# Fitting a nanobody to a Stygiolobus DUF2226 protein

Our starting design was a nanobody of 115 residues, and how it sat on its target was uncertain: the model could not place it reliably. That target was a DUF2226 domain-containing protein from Stygiolobus, possibly just one domain of it.

Target sequence: MVELKNDERIFRFVMKFIELREKLGDNLIKVTLEENKNEIVVYVRDKVDFTIDSVKFKSIKEELKEKLTQINGVRKVIFEENKVKVFVDKIYPELFETVSVTVYEIGKEFGEEIEWEIEEIT

Starting nanobody: EVQLVESGGGLVQTGDSLRLSCAASGSSGRFKEMAWFRQAPGKQRELVARVKSDGGTSYADFAKVRFTISRDTAKQTVYLQMSSLRPEDTAVYYCAVVHGYRLYWGQGTQVTVSS

Predicted structure:
Amino acid sequence: MVELKNDERIFRFVMKFIELREKLGDNLIKVTLEENKNEIVVYVRDKVDFTIDSVKFKSIKEELKEKLTQINGVRKVIFEENKVKVFVDKIYPELFETVSVTVYEIGKEFGEEIEWEIEEIT
Amino acid sequence: EVQLVESGGGLVQTGDSLRLSCAASGSSGRFKEMAWFRQAPGKQRELVARVKSDGGTSYADFAKVRFTISRDTAKQTVYLQMSSLRPEDTAVYYCAVVHGYRLYWGQGTQVTVSS
């Protein structure tokens, strides 16, 4: 029953999306279906403290912190008022561009425009 | 294409003041951030001051007291007012703007401060 199988799969995805939207509220960014893994990927702002079978969570704040702190010259990353502040030893053009590109690529992955600032540690 | 034209550089004496200007063109949109960098001989280009999209400013430690950045949004022009200049301020000063995720540069203007 190929027709029924496709409709059932779409219905399950829609029902899961509704459930996730209710549970996560403003924390939910988007939901995607990974067809080759039969896995739902849920993109959120803040890390969640629960699990759901066959659901992988990705947090924009966790990705930003992980990727930005790995950049040579970045000392800490702080989240304020829907922006990310990146603290560095000294602002050089190459470091500025590396931070900018990193933030841009994560924003593209999540479908979000990310506000960010870079500052020297005093 | 974004174009930046710096002006106002020159040779001055220790203690003098100097005002740098940078006019930005080539984009119909407003620039997210405008900044001044400088590069002394044998050193890497470093931030001097910047003015963010919300109008907030920030300065490198060496510039906090003596330099003031300002922006004329209608003219898409950024200024750097430098006072109490010292020989160690001798450098090529570069205007920079942030448009999208990229940083655009002017050709630079030389500032030389003699003893």

All the structures and outcomes here were computed rather than measured, so every statement about binding is a prediction. Residues are numbered sequentially along each chain, not by an antibody scheme.

## 1. Lys32 to His

Let's begin in the nanobody's CDR1, where changing Lys32 to His was expected to reduce affinity. Histidine is shorter and usually uncharged, but neither version had a dependable pose, so no contact could explain the result.

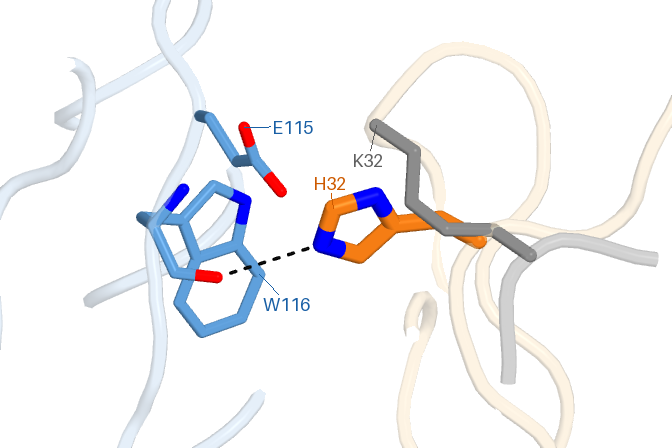
Lys32 to His near target Glu115 and Trp116, with the old side chain gray, the new one orange and target residues blue. Dashes in these pictures mark polar contacts in a single prediction; some don't hold up in repeat predictions, and the text doesn't count them.

## 2. Arg50 to Gly

In CDR2, we changed Arg50 to Gly, and the modelled interface deteriorated. Glycine gave up a long, positive side chain and loosened the backbone. With the pose still unsettled, we could not say which mattered.

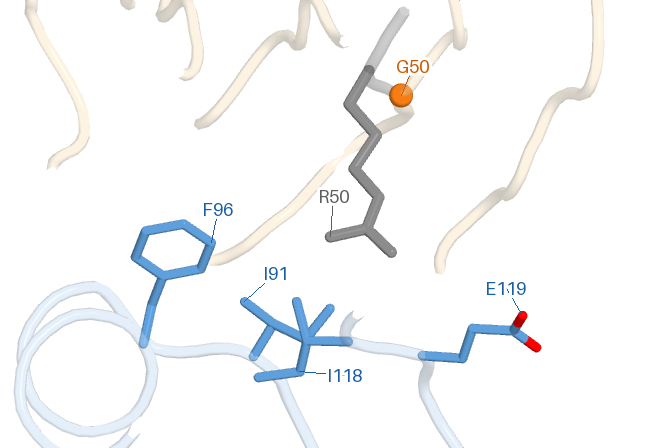
Arg50 to Gly, with target Ile91, Phe96, Ile118 and Glu119.

## 3. Leu103 to Trp

Mutating Leu103 to Trp, in CDR3, left predicted affinity about the same. A larger hydrophobic side chain seemed tolerable, but it did not settle the pose, and we kept leucine.

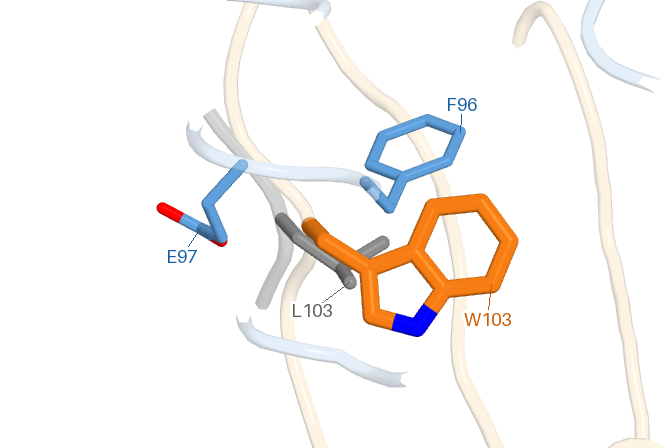
Leu103 to Trp, with target Phe96 and Glu97.

## 4. Leu103 to Thr

With Leu103 changed to Thr, the modelled interface deteriorated. Threonine is smaller and more polar, so the position may have needed hydrophobic bulk, though there were no trustworthy contacts to check.

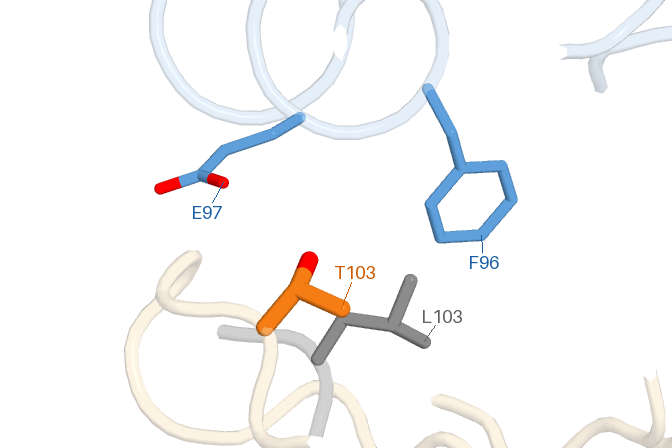
Leu103 to Thr, with target Phe96 and Glu97.

## 5. Tyr101 to Arg

Nearby in CDR3, Tyr101 to Arg was expected to reduce affinity. An aromatic ring became a flexible, charged chain, and the placement stayed too uncertain to show why that hurt.

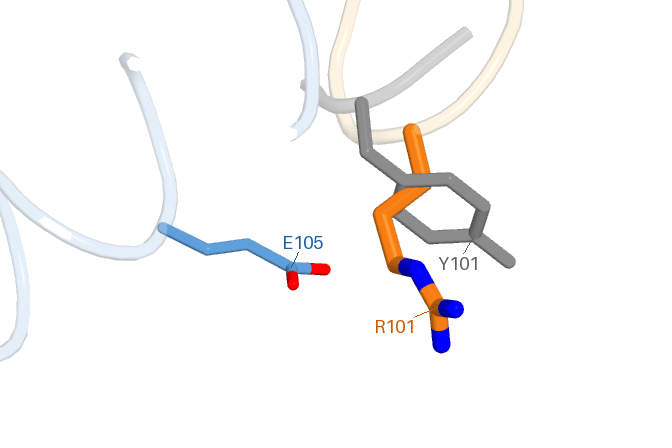
Tyr101 to Arg, with target Glu105 and the old binder laid onto the new pose.

## 6. Asp54 to Arg

What about reversing a charge in CDR2? Asp54 to Arg left the modelled interface essentially unchanged. The nanobody still had no clear position on the target, and aspartate stayed.

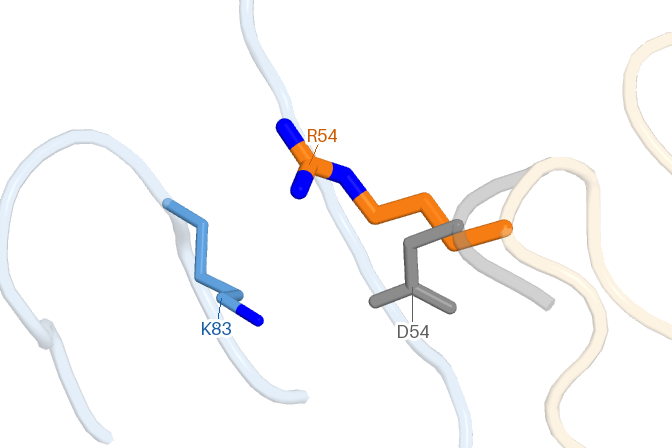
Asp54 to Arg, with target Lys83.

## 7. Glu33 to Val

Back in CDR1, replacing Glu33 with Val lowered the expected affinity. A short, branched hydrocarbon took the place of an acid, but without a reliable complex the cause remained open.

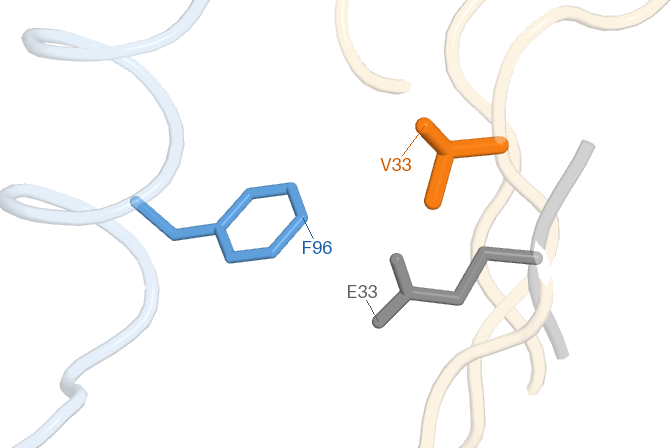
Glu33 to Val, with target Phe96.

## 8. Lys52 to Thr

The modelled interface deteriorated when Lys52, in CDR2, became Thr. Losing reach and positive charge might matter against a glutamate-rich target, although no dependable pose supported that inference at this stage.

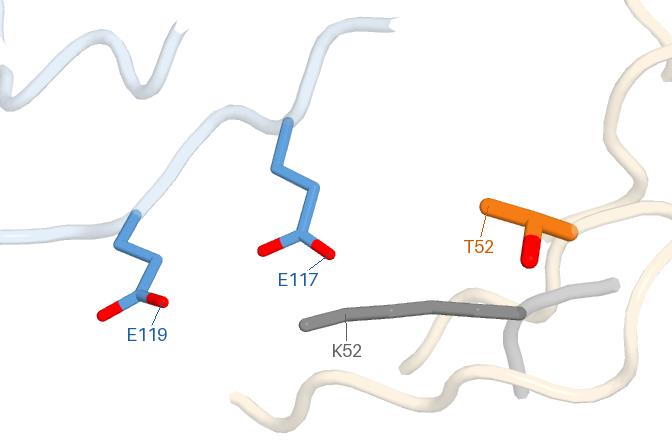
Lys52 to Thr, with target Glu117 and Glu119.

## 9. Leu103 to Pro

Returning to CDR3, Leu103 to Pro was expected to reduce affinity. Proline restricts the backbone and removes its amide hydrogen, but the pose was again unresolved. The starting nanobody remained the best design so far.

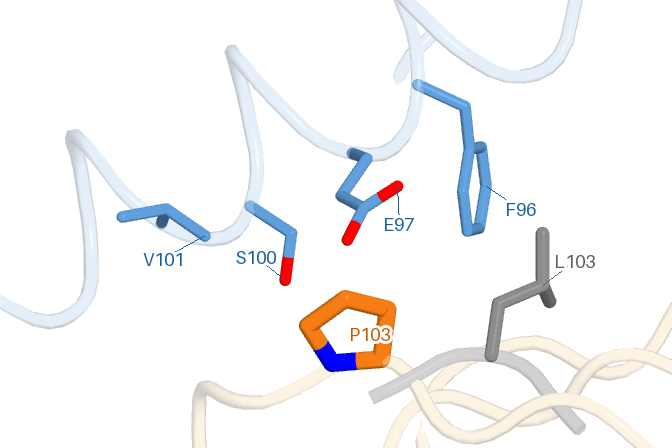
Leu103 to Pro, with target Phe96, Glu97, Ser100 and Val101.

## 10. Val98 to Leu

At the base of CDR3, we changed Val98 to Leu, and the modelled interface improved. Now we had a credible pose, with the new leucine resting against Phe96 on a target helix. Leucine reaches farther than valine, and that extra hydrophobic reach plausibly anchored the loop against the aromatic ring. This mutant became the best design so far.

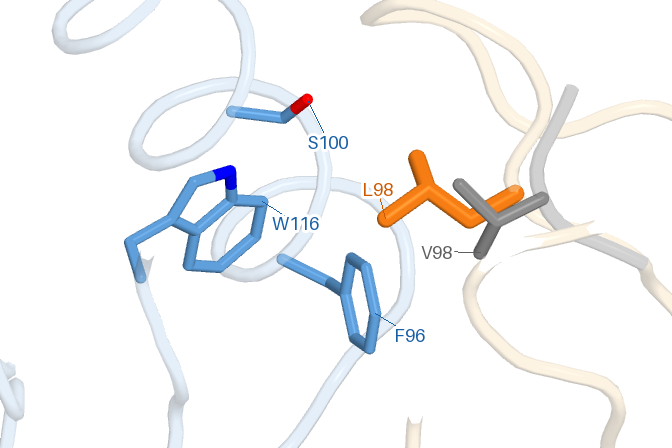
Val98 to Leu, with target Phe96, Ser100 and Trp116.

## 11. Tyr101 to Pro

On that background, Tyr101 to Pro was expected to enhance affinity. Like the tyrosine, proline made a backbone hydrogen bond to target Ser100 and lay against target Val101 and Tyr104. Next door, the nanobody's Arg102 gained contact with target Val101.

Since its partners were unchanged, proline may have helped by holding the loop in a suitable shape while still offering a nonpolar ring to the helix. We carried it forward with Leu98.

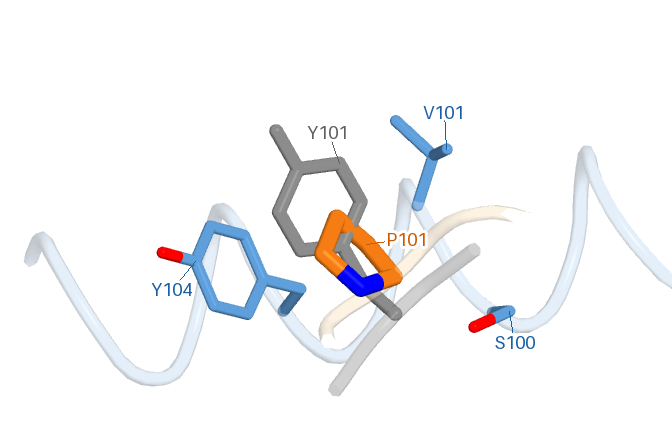
Tyr101 to Pro, with target Ser100, Val101 and Tyr104.

## 12. Pro101 to Gly

Changing that Pro101 to Gly made the modelled interface deteriorate. Glycine kept the bond to target Ser100 and added a backbone-to-backbone hydrogen bond with target Val101, but lost the packing against target Val101 and Tyr104.

Elsewhere, the nanobody's Arg50 met target Phe96, its Lys52 hydrogen-bonded to the backbone of target Trp116, and its Leu103 leaned on target Glu97, while its Arg102 stopped packing against that glutamate. Notice that new contacts did not guarantee a better design. Proline's ring and rigidity were apparently worth more, and it stayed.

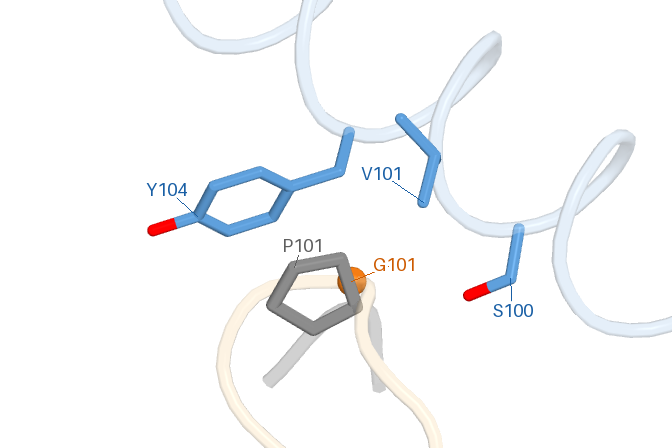
Pro101 to Gly, with target Ser100, Val101 and Tyr104.

## 13. Leu103 to Arg

Leu103 to Arg was expected to reduce affinity sharply. Leucine had nestled against target Pro93 and Phe96, with its backbone hydrogen-bonded to target Glu97. With arginine, the model could no longer place the nanobody reliably. A charged group probably suited this hydrophobic patch poorly, even with an acid nearby.

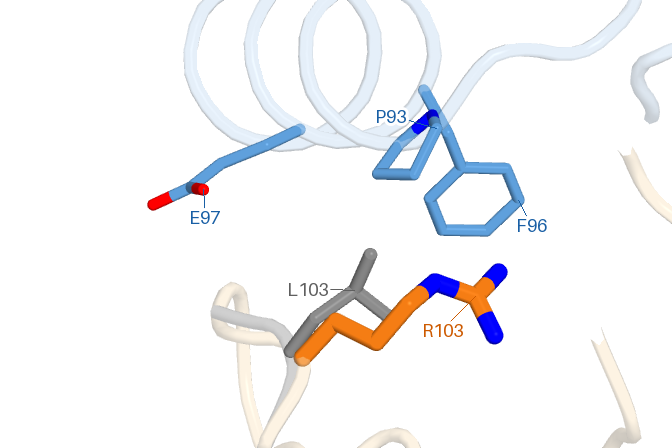
Leu103 to Arg, with target Pro93, Phe96 and Glu97.

## 14. Arg102 to Glu

When we turned CDR3's Arg102 into Glu, the modelled interface deteriorated. Arginine had lain along target Glu97 and Val101 and formed a salt bridge with Glu97. Glutamate only grazed that acid. The likely cost was lost packing and an attraction exchanged for repulsion, so we kept arginine.

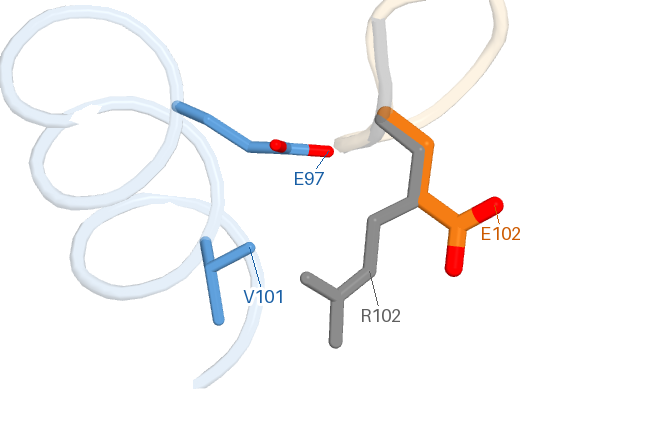
Arg102 to Glu, with target Glu97 and Val101.

## 15. Leu103 to Val

Leu103 to Val brought a large drop in expected affinity. The pose became uncertain, leaving no dependable counterpart to leucine's contacts with target Pro93, Phe96 and Glu97. Hydrophobicity alone seemed insufficient. A need for nonpolar reach would fit the whole series: tryptophan was tolerated earlier, while the shorter threonine, proline and valine and the charged arginine all fared worse.

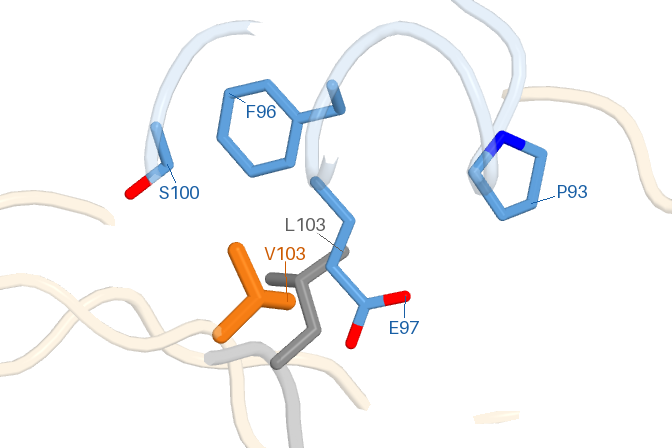
Leu103 to Val, with target Pro93, Phe96, Glu97 and Ser100.

## 16. Gly100 to Met

In CDR3, Gly100 to Met was expected to enhance affinity. Glycine had only brushed target Ser100, whereas methionine reached target Tyr104 and Trp116. Its flexible, sulfur-containing side chain suits aromatic surfaces and probably filled space between helix and strand. The gain came despite the nanobody's Asp54 now lying near the like-charged target Glu117. We kept methionine.

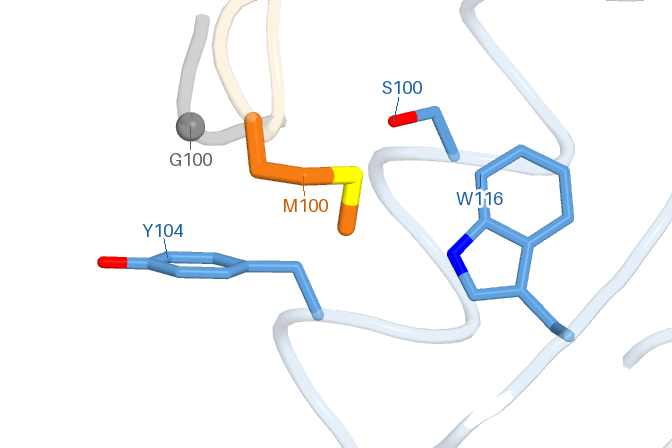
Gly100 to Met, with target Ser100, Tyr104 and Trp116.

That mutant was the best overall, combining Val98 to Leu, Tyr101 to Pro and Gly100 to Met. Its modelled interface was confidently placed and far better than the starting design's.

Final nanobody: EVQLVESGGGLVQTGDSLRLSCAASGSSGRFKEMAWFRQAPGKQRELVARVKSDGGTSYADFAKVRFTISRDTAKQTVYLQMSSLRPEDTAVYYCAVLHMPRLYWGQGTQVTVSS

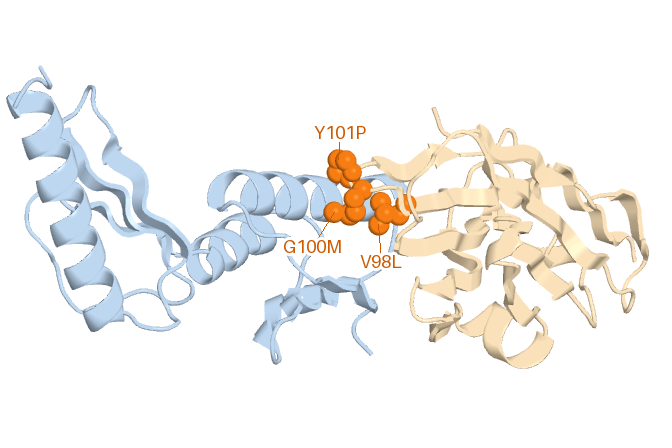
The whole final complex, with the target pale blue, the binder pale orange and side chains that differ from the start as orange spheres.

So what did this target want? The predictions favored hydrophobic side chains with enough reach in CDR3: Leu98 against target Phe96 and Trp116, Met100 against target Tyr104 and Trp116, and Leu103 against target Pro93 and Phe96. They also favored a rigid proline at nanobody position 101, against the helix, and a positive Arg102 paired with target Glu97.

Around that core, the nanobody's framework residues Phe37, Gln44, Arg45, Leu47 and Trp105 covered the target's Ile91 to Pro93. Its Lys32 and Arg50 hydrogen-bonded to the backbone of target Trp116 and Ile118 respectively, its Glu33 touched target Phe96, and its Lys52 formed a salt bridge with target Glu117. The predictions favored keeping these CDR1 and CDR2 residues, though their replacements were tested only before a pose emerged.

In the nanobody, the predictions argued against glycine or arginine at 101, an acid at 102 and, most strongly, a short or charged side chain at 103.